# Minibinder variants against a NO VEIN C-terminal domain-containing protein

The target is Protein NO VEIN C-terminal domain-containing protein.

Target sequence: MEISTIQKLEKALVNFLNLDGWDLKWTGKGYQHYDAKGLTRKGLPCVIEMKFRNKYYEEKMLEKYKYDELMKLDKNIVKLYFVNDPKGNYLYWLNEIKLPKPKNMYCPDTTIWTKKRIHKPVYLLKENQASKINLNL

Starting binder sequence: HKTAEQYRREGKRYFALLIAVYQANDFKNLSPEVKRKLSYYSDKHAEATALYIAEVRRVRRLTKQ

Co-folded model of the target and the binder:
């Protein structure tokens, strides 16, 4: 998948939310663990991690490492996780939901000569824990 | 001459079209035609968003803040 296409989608979501009263800036592909930052529609400081997927899964994957890094930010910052897939658009308010136990997903690592197969801990978020956003107006 | 609400609706419409093109195609094998559609809808979405913002500011100045 082309990086420029992902960046177009991230920027478009920022613009879309700003049409709906948010005040966000796209943060690009920096070393931050989020793709946008700014103010929610109600004026609360927030950050947003974004995931655009071409396949539908009932549970939405969030890497535990990304979650942990987001939660290190100031506790008063709203941490949001946005997922788009073929069936919908989902916004997780990470400060407000109860996370399931993380599961390990096997991740091949062909760059490490002595490394065994690597487990990558992830959260599998239930779809009903998200607020749905209608992007098809 | 369009209202702010008309620009807002256009911006949302072009966003929905952009997402639809993205979801209808394989990210790994985008044809040149699909890339042109993505760019077109992305540009129209950004343009409508900028026009919305400009119109909101124009109306705000006319109502004397």
């Amino acid at each position: 998948m082309e990086i420029s296409t992902i960046q177009k989608l991230e920027k478009a979501l920022v613009n879309f939310l700003n049409l709906d009263g948010w005040d966000l800036k796209w943060t690009g592909k920096g070393y931050q663990h989020y793709d946008a930052k700014g103010l929610t529609r109600k004026g609360l400081p927030c950050v947003i991690e974004m995931k655009f997927r071409n396949k539908y899964y009932e549970e939405k994957m969030l890497e535990k490492y990304k979650y942990d890094e987001l939660m290190k930010l100031d506790k008063n910052i709203v941490k949001l996780y946005f997922v788009n897939d073929p069936k919908g658009n989902y916004l997780y308010w990470l400060n407000e939901i109860k996370l399931p136990k993380p599961k390990n997903m096997y991740c091949p690592d062909t760059t490490i000569w002595t490394k065994k197969r690597i487990h990558k801990p992830v959260y599998l978020l239930k779809e009903n824990q998200a607020s749905k956003i209608n992007l098809n107006l | 001459h369009k209202t702010a609400e008309q620009y807002r609706r256009e911006g949302k419409r072009y966003f929905a079209l952009l997402i639809a093109v993205y979801q209808a195609n394989d990210f790994k094998n985008l044809s040149p035609e699909v890339k042109r559609k993505l760019s077109y809808y992305s540009d129209k979405h950004a343009e409508a968003t900028a026009l919305y913002i400009a119109e909101v500011r124009r109306v705000r100045r006319l109502t004397k803040q």

All structures and binding outcomes described here are computed predictions, not measurements.

## Round 1: F27A

The starting binder is the first template, the best design so far. Its loop residue F27 rests against target M1 and N54, and hydrogen-bonds to N54 through its backbone.

With alanine here, the design ranks better and becomes the template. A27 keeps the backbone bond while the ring's contacts disappear, which suggests that the loop holds the target through its main chain and fits more easily without the bulk.

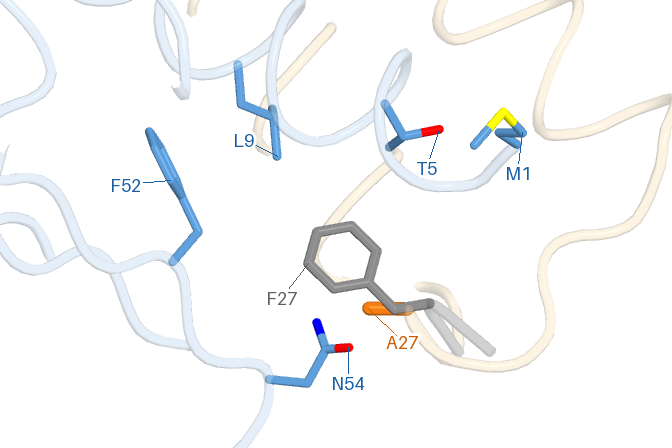
F27A beside target M1, T5, L9, F52 and N54, with the old side chain gray, the new one orange and target residues blue. Dashes in these pictures mark polar contacts in a single prediction; some don't hold up in repeat predictions, and the text doesn't count them.

## Round 2: H45V and R57A

Both replacements are in the binder's second helix. H45 lies against target A12, N15 and F16 and hydrogen-bonds to the A12 backbone, while R57 has no lasting target contact.

The predicted effect is positive, and both join F27A in the template. V45 only grazes the histidine's former partners, and A57 stays out of the interface. Elsewhere, binder K12, I19 and S39 gain packing against target D20, N84 and K8, respectively. A smaller residue at 45 may let the helices settle better, but neither replacement can be credited alone.

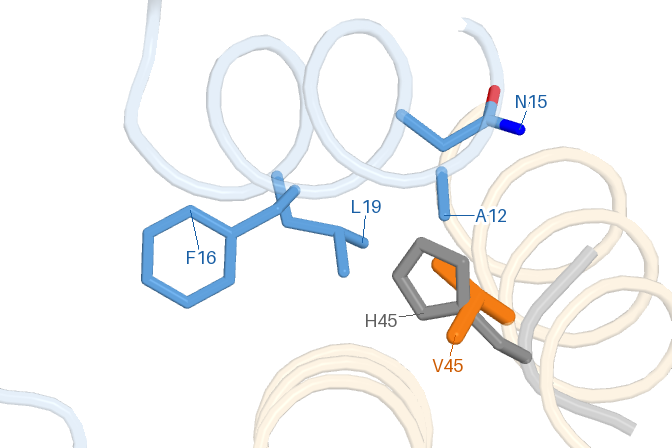
H45V with target A12, N15, F16 and L19.

## Round 3: L30Q

L30, in the binder's loop, leans on target T5. Glutamine is predicted to be tolerated, with no gain, so the template keeps leucine. Q30 hydrogen-bonds to T5, apparently an even trade, since threonine offers both a methyl group for packing and a hydroxyl for bonding.

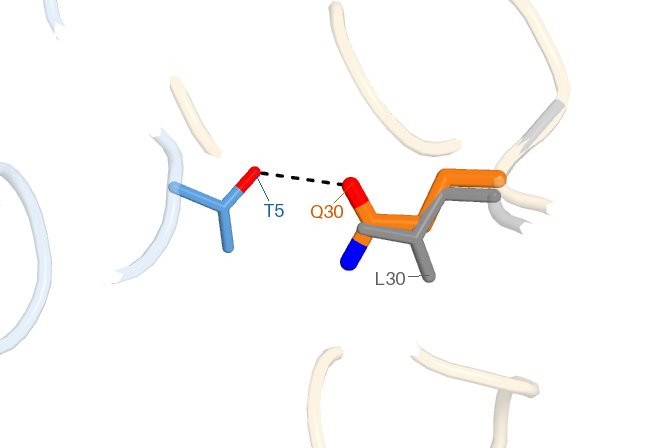
L30Q next to target T5.

## Round 4: Y22G

Y22, in the binder's first helix, sits against target L9 and F52. It hydrogen-bonds to the F52 backbone, and its own backbone bonds to target N54.

The glycine variant ranks far worse and is dropped. G22 merely brushes target M1 and N54, and neighboring binder Q23 loses its bond to N54 and its packing against target D85. Removing the ring probably leaves a hydrophobic patch uncovered, and glycine may also loosen the helix.

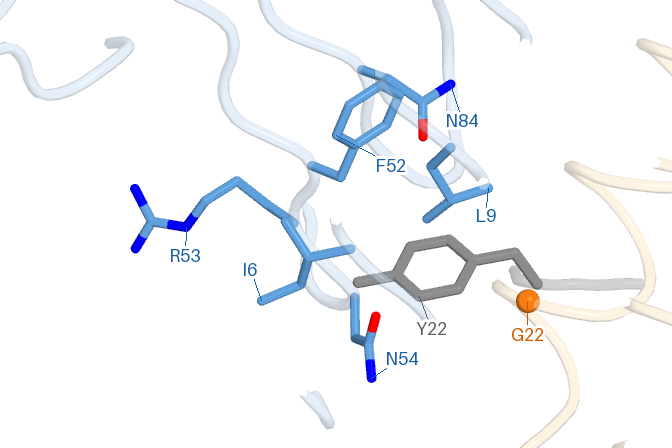
Y22G among target I6, L9, F52, R53, N54 and N84.

## Round 5: R13P and A27S

Binder R13, in the first helix, contacts target L137, and loop residue A27 makes the backbone bond to target N54.

The pair is predicted to be severely damaging and is not kept. The binder can no longer be placed reliably on the target, so there are no new contacts to read. Proline is the likelier cause, as it lacks the amide hydrogen a helix needs, but the serine's share is unknown.

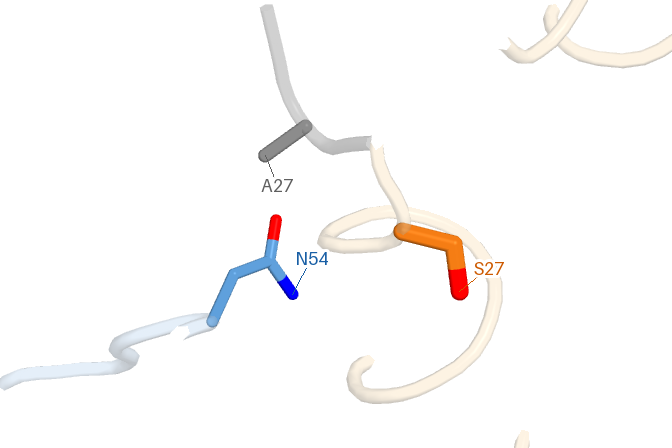
A27S near target N54, with the variant laid onto the template's pose.

## Round 6: A48L

A48, in the binder's second helix, is only just in reach of target L19. Leucine leaves the ranking about level, and the template stands. Binder V45 and T49 gain contacts with target N15, but L48 itself still only skims L19, so this position may be too peripheral to use extra hydrophobic bulk.

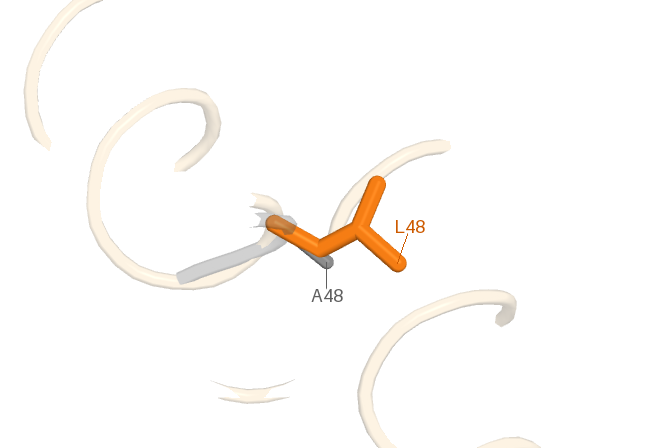
A48L, with no target residue near enough to be drawn.

## Round 7: Y22F

This replacement removes the hydroxyl from binder Y22, which covers target L9 and F52 and bonds to the F52 backbone.

The predicted effect is neutral, and tyrosine stays. F22 loses that bond but keeps the packing and its backbone bond to target N54, and adds contact with target M1. Set beside Y22G, this suggests that the ring matters much more than the hydroxyl.

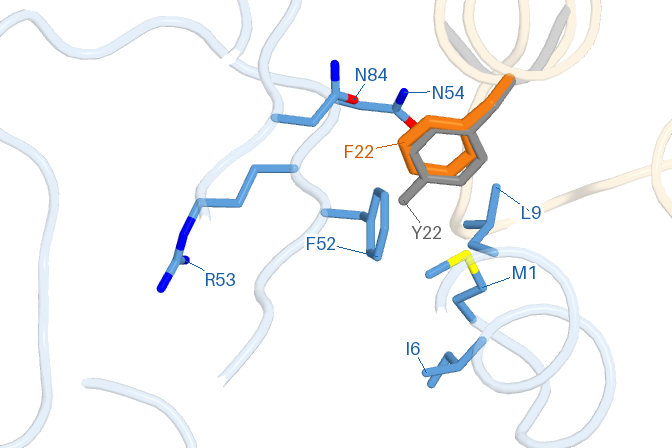
Y22F among target M1, I6, L9, F52, R53, N54 and N84.

## Round 8: S42A

S42, in the binder's second helix, hydrogen-bonds to the backbone of target K8. The alanine variant ranks about the same and is not adopted. A42 retains only a faint contact with K8, and binder Y22 loses its bond to target F52 while gaining contact with target T5. The serine's bond probably adds little, perhaps because water can satisfy the same groups.

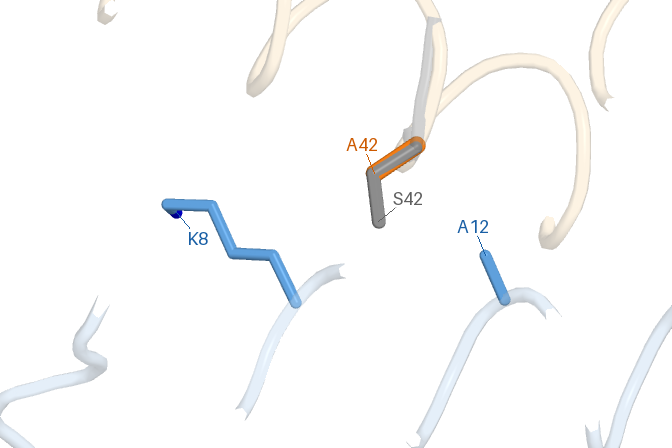
S42A with target K8 and A12.

## Round 9: R13V

Binder R13 lies against L137, the target's C-terminal residue. Valine is predicted to be tolerated, and the template is unchanged. V13 hardly reaches L137, so neither the arginine's length nor its charge seems important.

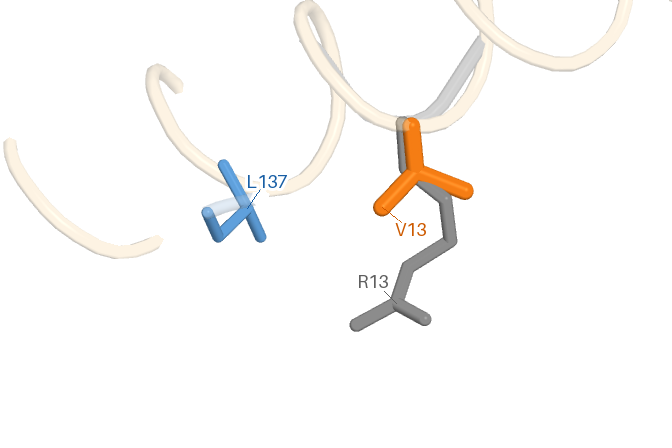
R13V beside target L137.

## Round 10: S42A and V45T

In the binder's second helix, S42 bonds to the backbone of target K8, and V45 lightly contacts target A12, N15 and F16.

Predicted binding is essentially unchanged, and neither replacement is carried forward. A42 grazes K8, and T45 grazes A12 and N15. Threonine has nearly the shape of valine, and such loose contact probably makes its added polarity unimportant.

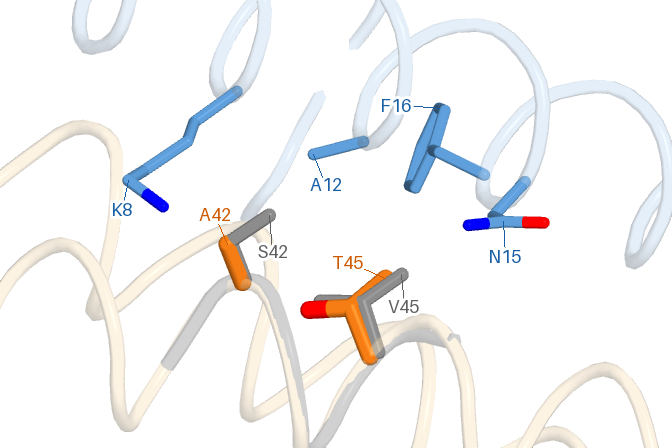
V45T and S42A with target K8, A12, N15 and F16.

## Round 11: Y22W

A larger ring replaces binder Y22, which rests on target L9 and F52. The variant ranks level with the template, which keeps tyrosine.

W22 spreads across target T5, I6, L9, F52 and N54, keeping the backbone bond to N54 but not the bond to F52. This patch appears to accept any of the three aromatic side chains, with no reward for wider coverage.

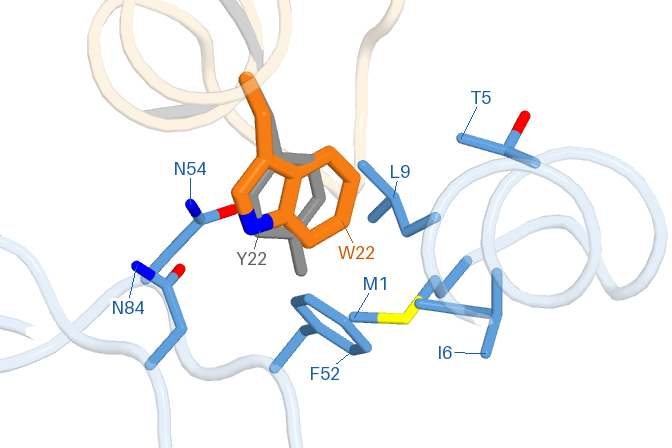
Y22W among target M1, T5, I6, L9, F52, N54 and N84.

## Round 12: R13Y

Tyrosine takes the place of binder R13, which touches target L137. The predicted effect is again neutral, so arginine remains. Y13 and binder A16 both rest against L137, while binder K12 loses its packing against target D20. Contact with the target's chain end seems to count for little.

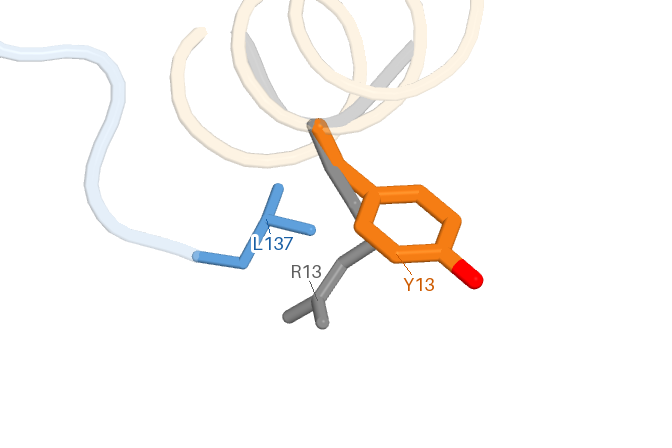
R13Y beside target L137.

## Round 13: R13F and F15E

In the binder's first helix, R13 touches target L137, and F15 nestles among target A12, L13, F16 and L135.

This variant is predicted to bind far more weakly and is discarded. The binder adopts a different pose, with E15 making no stable contact and F13 lying against target L13, F16, F82, N89 and L135. Burying a carboxylate is costly, so the binder plausibly shifts to offer this hydrophobic patch its new phenylalanine. The tolerance of valine and tyrosine at 13 points toward F15E, although it is not tested alone.

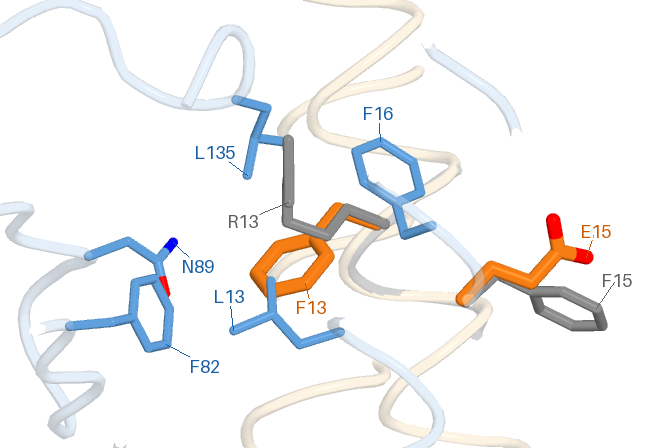
R13F and F15E with target L13, F16, F82, N89 and L135, with the template binder laid onto the new pose.

## Round 14: K12M

K12, in the binder's first helix, runs along target F16 and D20 and forms a salt bridge with D20. Methionine ranks about equally and is not taken up.

M12 contacts target F16, L19, D20 and L137 but cannot form the salt bridge, and binder R8 also loses its bridge to D20 and its bond to the L19 backbone. Added hydrophobic contact may offset the lost polar interactions.

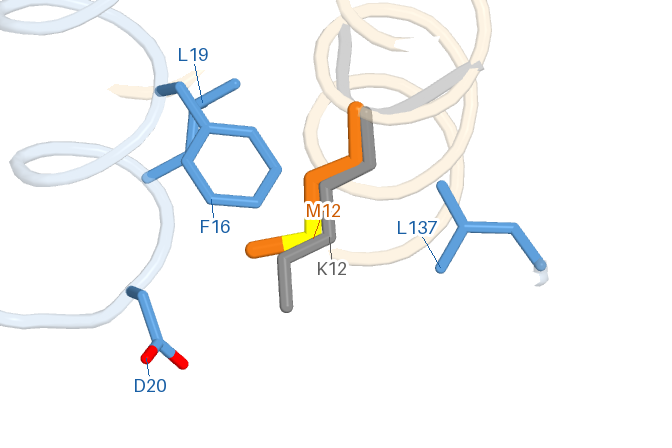
K12M with target F16, L19, D20 and L137.

## Round 15: R8H and L18D

Both positions are in the binder's first helix. R8 lies against target L19, bonds to its backbone and forms a salt bridge with target D20, while binder L18 rests on target L9.

The predicted effect is strongly negative, and the template stays as it is. H8 keeps both interactions with L19 but loses the salt bridge, and D18 makes only glancing contact with target L9 and A12. A charge facing these nonpolar residues is a likely cost, though this round cannot separate the two replacements.

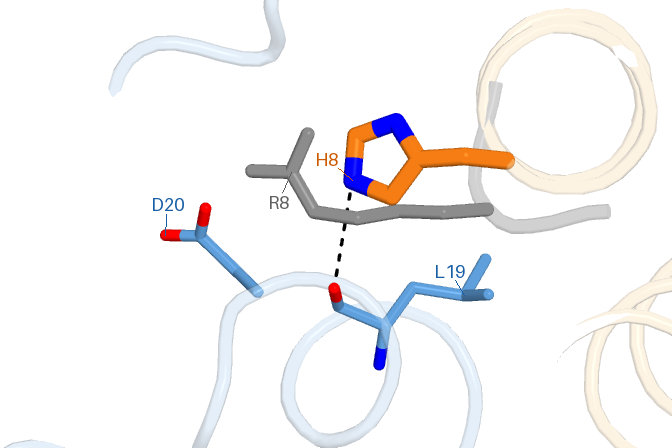
R8H with target L19 and D20.

## Round 16: R8V

Valine replaces binder R8, which contacts target L19, bonds to its backbone and pairs with target D20. The replacement is predicted to be tolerated but brings no advantage, and arginine is retained.

V8 keeps only the packing against L19. The salt bridge therefore looks dispensable, which makes L18D the likelier cause of the drop in round 15.

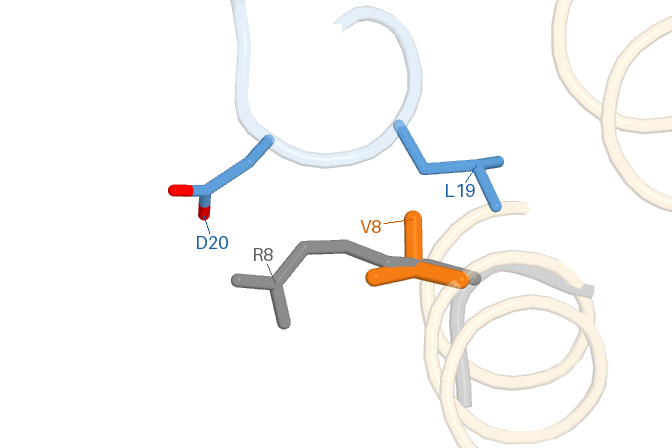
R8V with target L19 and D20.

## The best-ranked design

The template from round 2, carrying F27A, H45V and R57A, is the best overall. It ranks far better than the starting binder, and its interface is predicted with confidence.

Final binder sequence: HKTAEQYRREGKRYFALLIAVYQANDAKNLSPEVKRKLSYYSDKVAEATALYIAEVARVRRLTKQ

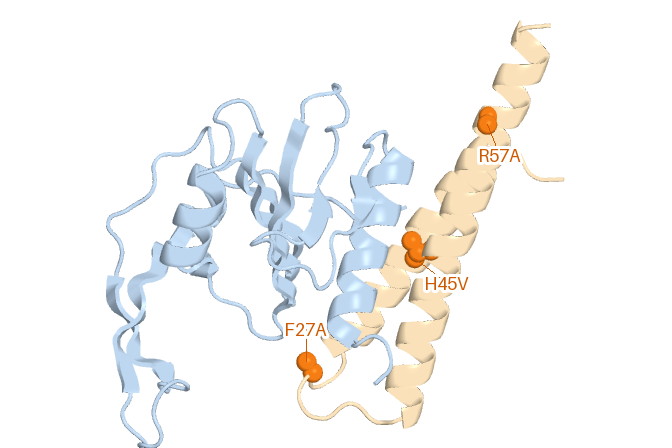
The whole final complex, with the target pale blue, the binder pale orange and side chains that differ from the start as orange spheres.

## What the predictions favor

The predictions favor a hydrophobic face on the binder's first helix. Position 22 wants an aromatic ring over target L9 and F52, and tyrosine, phenylalanine and tryptophan serve about equally. Binder F15, among target A12, L13, F16 and L135, and binder L18, on target L9, also appear to carry the interface, though that evidence comes from paired replacements. Binder I19 adds packing and Q23 hydrogen-bonds to target R53, N54 and N84, but neither is varied.

Around this core, smaller residues are favored: alanine at binder position 27 and, less certainly, valine or threonine at 45. Binder positions 8, 12, 13, 30, 42 and 48 each accept another side chain without gain, and no single salt bridge to target D20 seems essential. The predictions argue against glycine at 22 and, by inference from the pairs, against acidic residues at 15 or 18 and proline within the first helix.